The target is a GYD domain-containing protein from Bacteria candidate phyla.

Target sequence (residues written without a prefix): MKKKNFVVLMKMTEKGLNVGKDTPKWIRKAIEDFKKMEGATLNGFYKVMGDNDFLALIEVDDDETALAFVMLLSSTGYVRTTTLKAFTLDQLDEAIDKIS

Starting antibody Fv (H: for heavy, L: for light, each chain numbered sequentially): VH: QVQLVQSGAEVKKPGSSVKVSCKASGGTSKLYLIGWVRQAPGQGLEWVGSVLMLFGSPNYARKFQGRVTITADKSSNIAYMELTSLRFEDTAVYYCARTPFYLKENEDGAGIGGMDVWGQGTTVTVSS VL: QSALTQPPSASGSPGQSVTISCTGTYNDIGRFDFVSWYQQHAGKVPKLMIFEVSKRPSGVPDRFSGSKSGNTASLTVSGLQAEDEADYYCSSLDPIDYTEVFGGGTKLTVL

Predicted structure:
């Protein structure tokens, strides 16, 4: 089954900024949980600079797994997420070939 | 219409172990915790631990850390709680209960519900 | 995790209101919004009455309400009825590690 790629951008909410020193603990717990999930791969998790605070690159078997990860991250109210379904350039080539 | 059905009553000796099962059926939710809550005779509710079913990630009350193992079989929707080195004070009814995650209206995000569905309880009696 | 403190008992007459308190630390109650309330009749399994401080699940009458102020959460039962006589437990969930703690329980008597 072809894996699906997602980019999850996270911005700390005002409530999340007030968690302070527990922020790394919460993030690490979410990563640990995601890594236990079958059919899921964390390709990267970064603290980023700019309008967003964190970025995760995930590869999953189905959209529902990506949704579950987003729900897990946002359940505290500490981050708001923006989720992008991502395609490799090879996947883009395949899609273009189907149109032609 | 979600139902949680637990395994039957157990009588155990001190120092032994017990493993209680909790089968979830009838639900469509993908992201939820199965929590384990016990109640000794005449006493209140005490949280033992939980498992995040989709991920298999356990969480334990500090009091039970080292004596409890909580697992999930995602393919069958069964959660298990194993309590070892049993003592007389472990005599209780052990409940499983579901805590769902839900999508928030008008926002990208989720919330965490309460224990909205409970199993029937499993009586564990520790006696010599 | 620390235990949540509830009064051991509460009482009221039919038609009146009663409020049951649930006090913890900042890390139990004040910091997070994942407080729930459960009703348990004798010999029965607990039933969720309130979650997320003040939200009612479907099927729970609106005479049950929840709130919090500082480190104290409250359950208010208005228009008391005989069937409200039960034990009531608060709980808090720590959303960082999903650990949970219950209060000691309050026996509500309808006079």
């Amino acid at each position: 089954m072809k894996k699906k790629n997602f980019v999850v951008l996270m911005k700390m909410t005002e409530k999340g900024l007030n968690v302070g020193k527990d922020t790394p603990k919460w993030i690490r717990k979410a990563i640990e949980d995601f890594k236990k999930m079958e059919g899921a791969t964390l390709n990267g998790f970064y603290k980023v600079m700019g309008d967003n605070d964190f970025l995760a690159l995930i590869e999953v078997d189905d959209d529902e797994t990506a949704l579950a990860f987003v729900m897990l991250l946002s359940s505290t109210g500490y981050v708001r997420t923006t989720t992008l379904k991502a395609f490799t350039l090879d996947q883009l080539d395949e899609a273009i070939d189907k149109i032609s | 219409q979600v139902q949680l059905v637990q395994s039957g009553a157990e009588v155990k000796k001190p120092g032994s172990s017990v493993k209680v099962s909790c089968k979830a059926s009838g639900g469509t939710s993908k992201l939820y915790l199965i929590g384990w809550v016990r109640q000794a005779p005449g006493q209140g509710l005490e949280w033992v631990g939980s498992v995040l079913m989709l991920f298999g990630s356990p969480n334990y009350a500090r009091k039970f850390q080292g004596r409890v193992t909580i697992t999930a079989d995602k393919s069958s929707n069964i959660a298990y709680m194993e309590l070892t080195s049993l003592r007389f004070e472990d005599t209780a009814v052990y409940y499983c209960a579901r805590t769902p995650f839900y999508l928030k209206e008008n926002e990208d995000g989720a919330g965490i519900g309460g224990m909205d569905v409970w199993g029937q309880g499993t009586t564990v009696t520790v006696s010599s | 995790q620390s235990a949540l403190t509830q009064p051991p008992s509460a009482s009221g007459s039919p038609g009146q209101s009663v409020t049951i308190s649930c006090t913890g630390t900042y890390n139990d109650i004040g910091r997070f919004d994942f407080v729930s309330w459960y009703q348990q009749h004798a010999g029965k399994v607990p039933k969720l009455m309130i979650f997320e401080v003040s939200k009612r699940p479907s099927g729970v009458p609106d005479r049950f309400s929840g709130s919090k102020s500082g480190n104290t959460a409250s359950l208010t039962v208005s228009g008391l009825q005989a069937e409200d006589e039960a034990d009531y437990y608060c709980s808090s969930l720590d959303p960082i590690d999903y650990t949970e703690v219950f209060g000691g329980g309050t026996k509500l008597t309808v006079l």

All structures and outcomes here are computational predictions, judged at the binding interface, and none has been measured.

## Step 1: H:K104Q

Q: H:K104, in CDR-H3, has no lasting contact with the target. What happens when H:K104Q removes its positive charge?

A: The variant is predicted to bind about as well as the starting design, which remains the current lead. The glutamine makes no lasting contact either, and L:F34 loses touch with the target's T76.

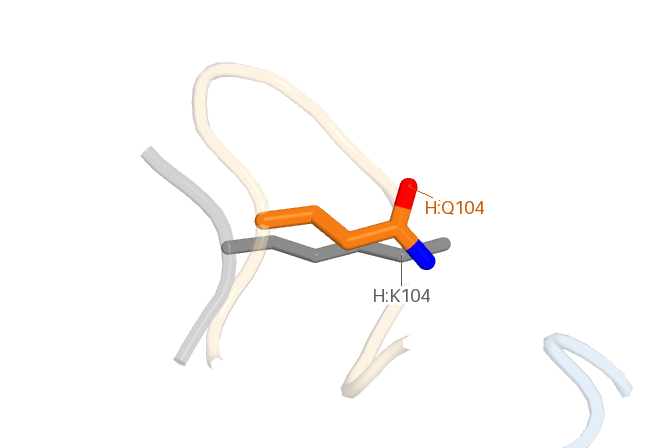
H:K104Q, with no target residue near enough to draw; close-ups show the old side chain in gray, the new one in orange and target residues in blue. In every panel, a dashed line is a polar contact in that particular model; the text goes by what most predictions agree on, which may be fewer bonds.

## Step 2: L:P95G

Q: L:P95, in CDR-L3, rests against T76 in a target loop. How does L:P95G fare?

A: It is predicted to bind far worse and is dropped. The model cannot place the variant on the target with confidence. Glycine removes both the ring that meets T76 and proline's restraint on the backbone, and either loss could matter.

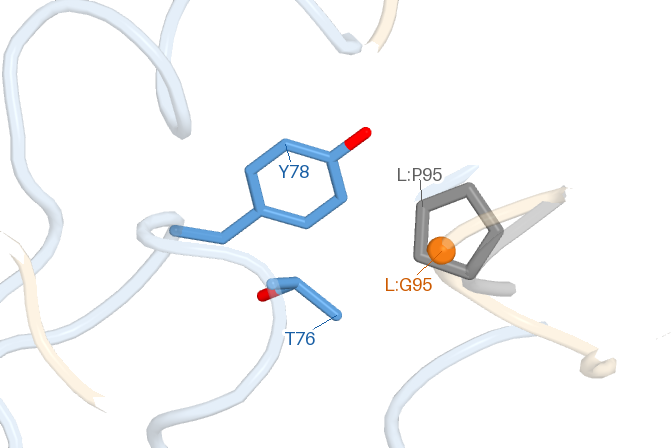
L:P95G laid onto the earlier pose, with the target's T76 and Y78.

## Step 3: H:L54W

Q: H:L54, in CDR-H2, touches the target's M37. What does the larger side chain of H:L54W do?

A: It comes out ahead in the prediction and becomes the current lead. Tryptophan keeps M37 and also reaches E64, T65 and A68 on a target helix. Its broad ring probably covers surface that leucine leaves exposed.

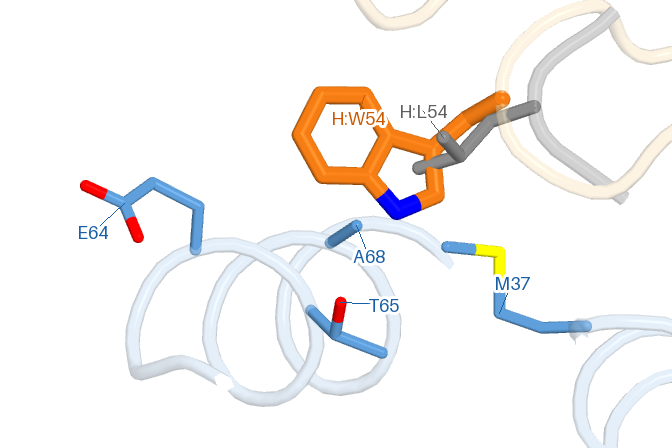
H:L54W with the target's M37, E64, T65 and A68.

## Step 4: H:K104Q

Q: H:K104 still has no regular partner on the target. How does H:K104Q do with H:W54 in place?

A: This time it is predicted to bind better, and the current lead now carries H:L54W/K104Q. The glutamine itself stays out of contact. Elsewhere, H:D108 gains a salt bridge with the target's R80, H:W54 a hydrogen bond to T65, and H:L31 a contact with L72. The effect looks indirect, perhaps a change in how CDR-H3 settles, and step 1 suggests that it depends on the background.

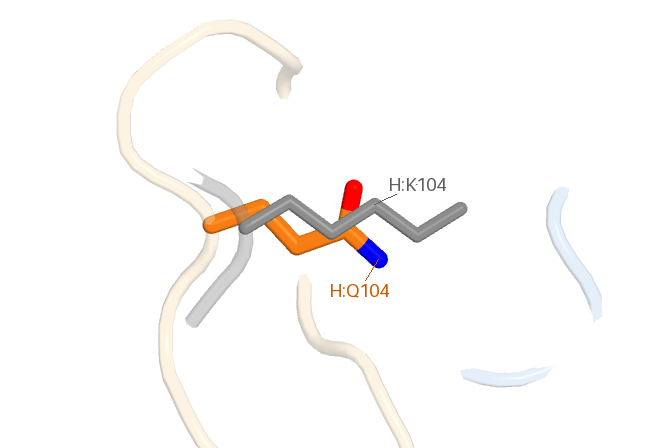
H:K104Q, with no target residue close enough to be drawn.

## Step 5: H:S57R

Q: H:S57, in CDR-H2, hydrogen-bonds to D33 and lies against it and K36 on a target helix. What follows from H:S57R?

A: The variant falls far behind in the prediction and is set aside. Arginine forms a salt bridge with D33, but also brings its positive charge near K29. H:L52 loses D33 and L72, and H:L31 loses L72, although H:A110 gains S75 and L:P95 gains Y78. Repulsion and bulk probably outweigh the salt bridge.

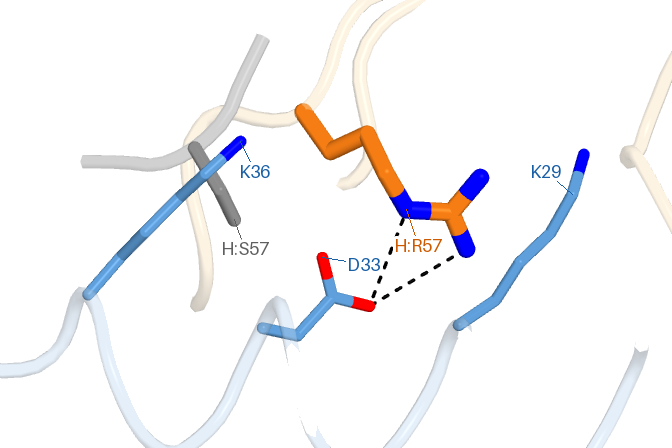
H:S57R with the target's K29, D33 and K36.

## Step 6: H:S57E

Q: The same serine sits by the target's D33 and K36. What about a negative charge, with H:S57E?

A: Predicted binding is far worse, and serine stays. No reliable pose emerges. Glutamate might suit the nearby lysines, but it would also put a longer, acidic side chain beside the acidic D33.

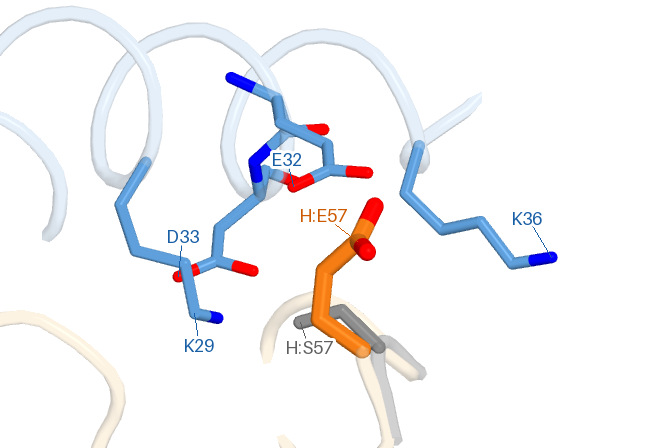
H:S57E laid onto the earlier pose, with the target's K29, E32, D33 and K36.

## Step 7: H:S57F

Q: H:S57F trades the hydroxyl that bonds to the target's D33 for an uncharged ring. How does it compare?

A: It lands far behind the current lead in the prediction and is discarded. The binder shifts, leaving the phenylalanine without a lasting contact. H:L52 loses D33 and L72 and H:W54 loses its hydrogen bond to T65, while H:L103 picks up L67. Since a neutral residue also does badly, size or the missing hydroxyl likely matters as well as charge.

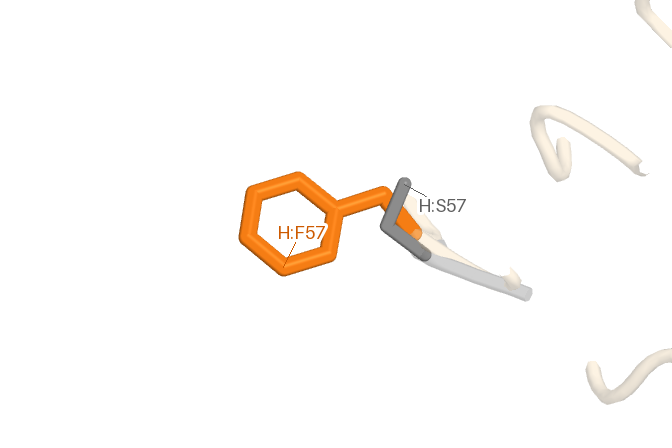
H:S57F, with the old binder laid onto the new pose and no target residue near enough to draw.

## Step 8: H:F55E

Q: H:F55, in CDR-H2, nestles among the target's D33, F34, M37, T65, A68 and L72. What is the effect of H:F55E?

A: It is predicted to bind far worse and is not kept. The model finds no convincing placement. A carboxylate is probably costly to bury in this largely nonpolar patch, especially next to D33.

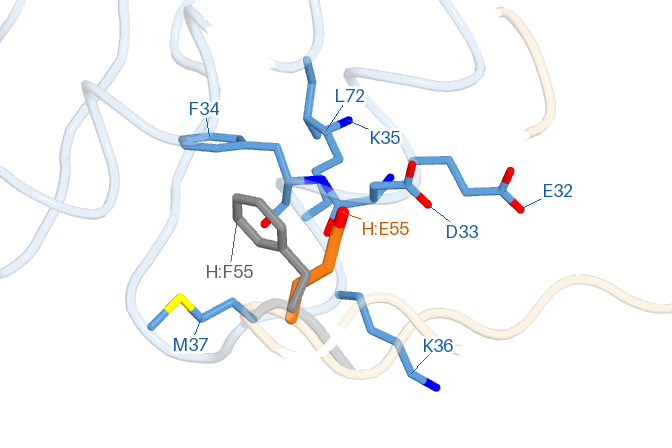
H:F55E laid onto the earlier pose, with target residues including D33, F34, M37 and L72.

## Step 9: L:R31Y

Q: L:R31, in CDR-L1, lies against D22 on a target helix and forms a salt bridge with it. How does L:R31Y perform?

A: It comes out behind in the prediction, so arginine remains. Tyrosine touches V19 instead of D22. In this background, that contact apparently does not repay the lost charge pair.

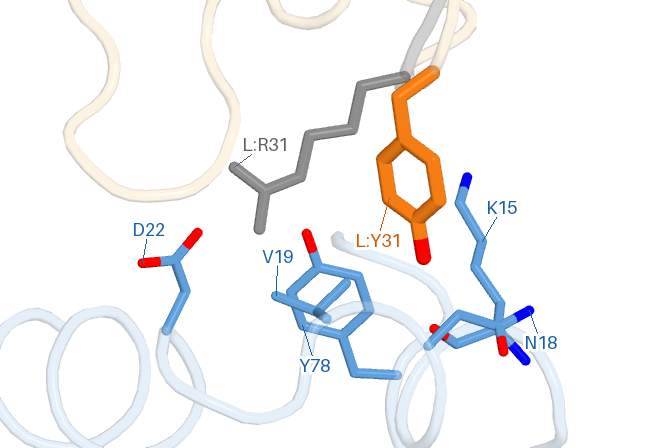
L:R31Y with the target's K15, N18, V19, D22 and Y78.

## Step 10: H:F55D

Q: H:F55 fills the target patch around F34, M37 and L72. What does the short acid of H:F55D do there?

A: The variant is predicted to bind far worse, and the current lead stands. Its pose is too uncertain to read contacts from. Like glutamate, aspartate would bring negative charge near D33 and into greasy surroundings.

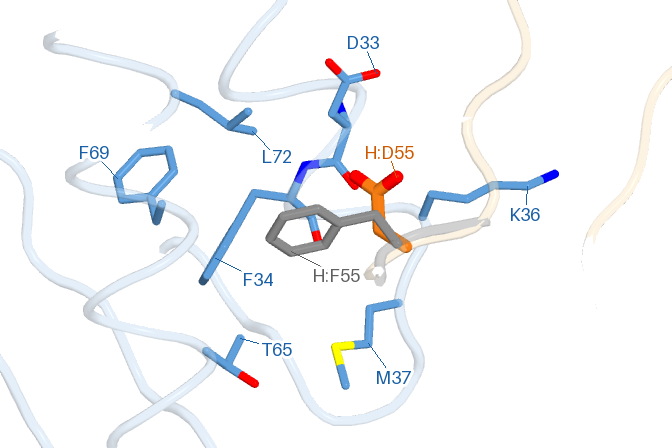
H:F55D laid onto the earlier pose, with target residues including D33, F34, M37 and L72.

## Step 11: H:F55L

Q: H:F55L offers that same patch, including F34, M37 and L72, a smaller hydrophobic side chain. How does it do?

A: It trails far behind in the prediction and is dropped, again without a dependable pose. Being nonpolar is evidently not enough here. Shape may matter, but there are no contacts to show how.

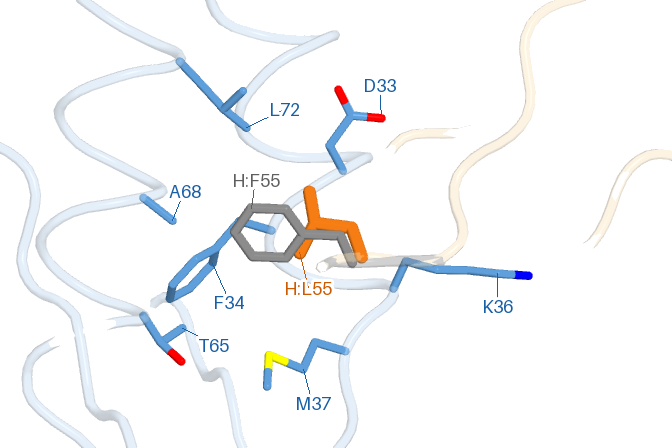
H:F55L laid onto the earlier pose, with target residues including F34, M37, A68 and L72.

## Step 12: H:L52I

Q: H:L52, in CDR-H2, touches the target's D33 and L72. What comes of moving its branch point with H:L52I?

A: The design is predicted to bind worse, so leucine stays. Isoleucine keeps D33 but misses L72, and H:L31 loses L72 too. Branching nearer the backbone may shorten its reach toward this hydrophobic residue.

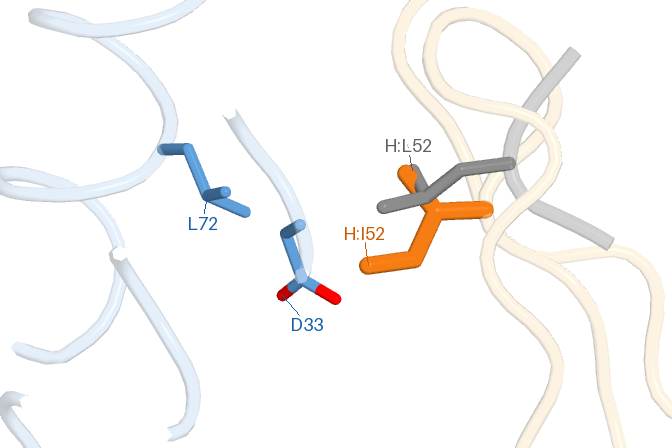
H:L52I with the target's D33 and L72.

## Step 13: H:L52M

Q: H:L52M puts an unbranched side chain where leucine meets the target's D33 and L72. What is the result?

A: It comes out level in the prediction, and the current lead is unchanged. Methionine keeps L72 and gives up D33, the reverse of isoleucine. In this background, L72 seems the more valuable partner.

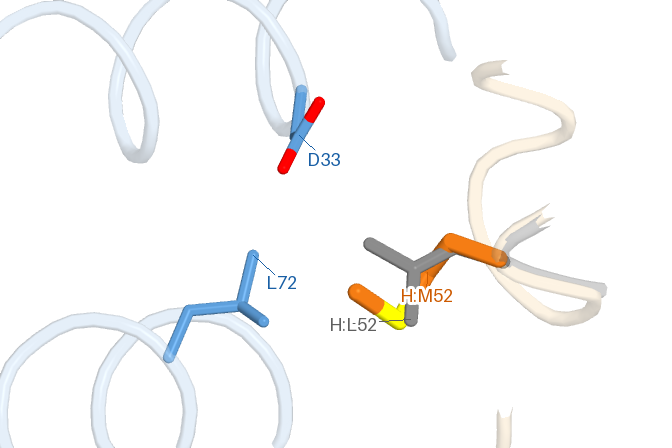
H:L52M with the target's D33 and L72.

## Step 14: H:K30A

Q: H:K30, in CDR-H1, has no persistent contact with the target. What does trimming it with H:K30A do?

A: Predicted binding is about the same, and the substitution is not carried forward. Alanine makes no lasting contact either, and H:D108 rests less closely against the target's R80. The lysine appears to contribute little.

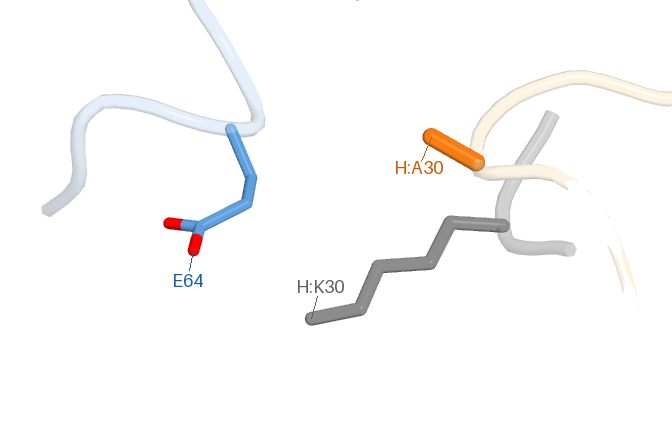
H:K30A with the target's E64.

## Step 15: H:F55Y

Q: H:F55Y adds a hydroxyl to the ring that sits among the target's F34, M37, A68 and L72. How does it fare?

A: It is predicted to bind far worse and is set aside. The model cannot settle on a pose. The patch may have no room or hydrogen-bond partner for the hydroxyl.

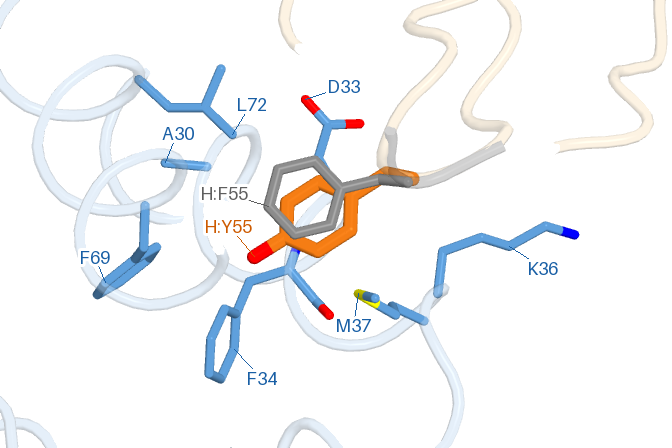
H:F55Y laid onto the earlier pose, with target residues including A30, F34, F69 and L72.

## Step 16: H:F55P

Q: H:F55P replaces the ring that touches the target's D33, F34, M37, T65, A68 and L72 with one joined to the backbone. How does it fare?

A: It comes out ahead in the prediction and joins the current lead. Proline touches D33, K36 and M37, giving up the rest of the patch. H:S57 gains a hydrogen bond to K36, and H:A110 a contact with S75. Meanwhile H:L52 loses L72, H:W54 loses its hydrogen bond to T65, and H:S57 lies less snugly against D33.

The contacts alone do not explain the gain. Proline may hold CDR-H2 in a favorable shape, which the other replacements could not do while also disturbing phenylalanine's fit.

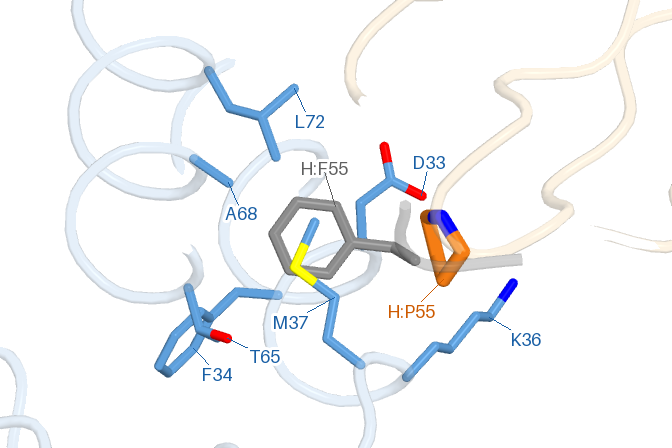
H:F55P with target residues including D33, K36, M37 and L72.

## Step 17: H:S57D

Q: H:S57 now hydrogen-bonds to both D33 and K36 of the target. What happens with H:S57D?

A: The variant is predicted to bind far worse, and serine is retained. Aspartate forms salt bridges with K29 and K36 but sits close to the like charge of D33, and H:A110 loses a contact with S75. Either charge seems to meet a repelling neighbor here, whereas a small hydroxyl can bond to acid and base alike.

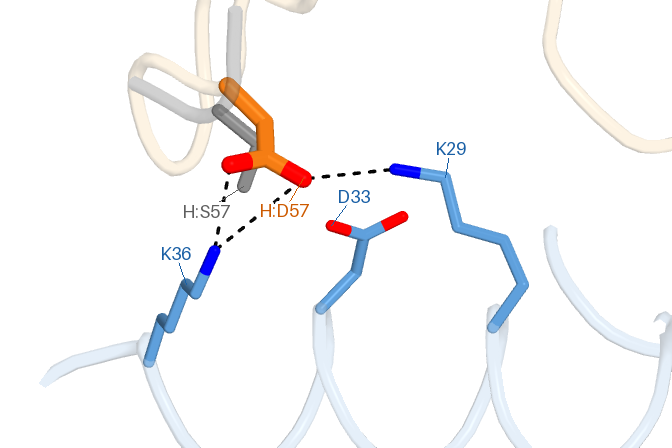
H:S57D with the target's K29, D33 and K36.

## Step 18: L:R31Y

Q: L:R31 still forms its salt bridge with the target's D22. How does L:R31Y do with H:P55 in place?

A: The two designs come out about even in the prediction, so the current lead keeps arginine. Tyrosine touches V19 and now also hydrogen-bonds to its backbone, while L:F32 loses Y78. That hydrogen bond, absent in step 9, may offset the missing salt bridge.

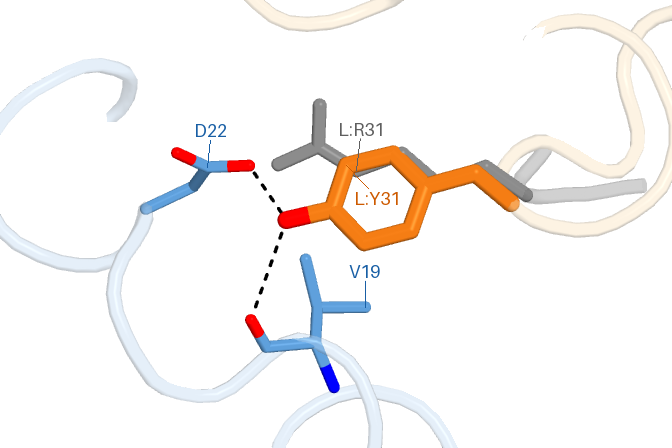
L:R31Y with the target's V19 and D22.

## The final design

The best design carries H:L54W/F55P/K104Q. It is predicted to bind far better than the starting design, with moderate confidence in the modelled interface.

Final sequence: VH: QVQLVQSGAEVKKPGSSVKVSCKASGGTSKLYLIGWVRQAPGQGLEWVGSVLMWPGSPNYARKFQGRVTITADKSSNIAYMELTSLRFEDTAVYYCARTPFYLQENEDGAGIGGMDVWGQGTTVTVSS VL: QSALTQPPSASGSPGQSVTISCTGTYNDIGRFDFVSWYQQHAGKVPKLMIFEVSKRPSGVPDRFSGSKSGNTASLTVSGLQAEDEADYYCSSLDPIDYTEVFGGGTKLTVL

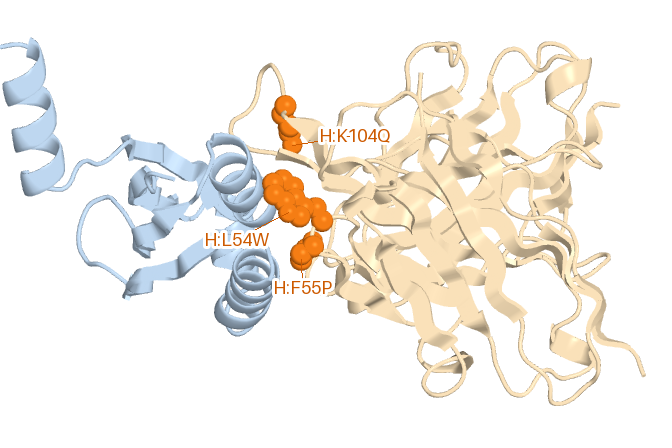
The whole final complex, with the target in pale blue, the binder in pale orange and the side chains that differ from the start as orange spheres.

## What this target wants

In CDR-H2, the predictions favor a large aromatic at H:54, spanning the target's M37, E64, T65 and A68. They favor proline at H:55, with phenylalanine next, and a small, neutral serine at H:57 between D33 and K36. Leucine suits H:52, and methionine does about as well where tested.

The modelled interface also rests on nonpolar side chains, mostly untested, around the target's M71, L72 and S75: H:L31, H:F101, H:L103, H:A110 and H:I112. On the light chain, L:P95 and L:F34 meet T76, L:F32 meets Y78, L:I96 meets K25 and W26, and L:Y98 meets K29. Salt bridges join H:D108 to R80, L:D33 to K15 and L:R31 to D22, though tyrosine can match that arginine in the final background. Glutamine at H:104 is favored once H:W54 is present, apparently indirectly.

The predictions argue against charge or bulk at H:57, acids, leucine or tyrosine at H:55, isoleucine at H:52 and glycine at L:95. Where the target mixes positive and negative residues, as around D33, they favor a small hydrogen-bonding group over a new salt bridge.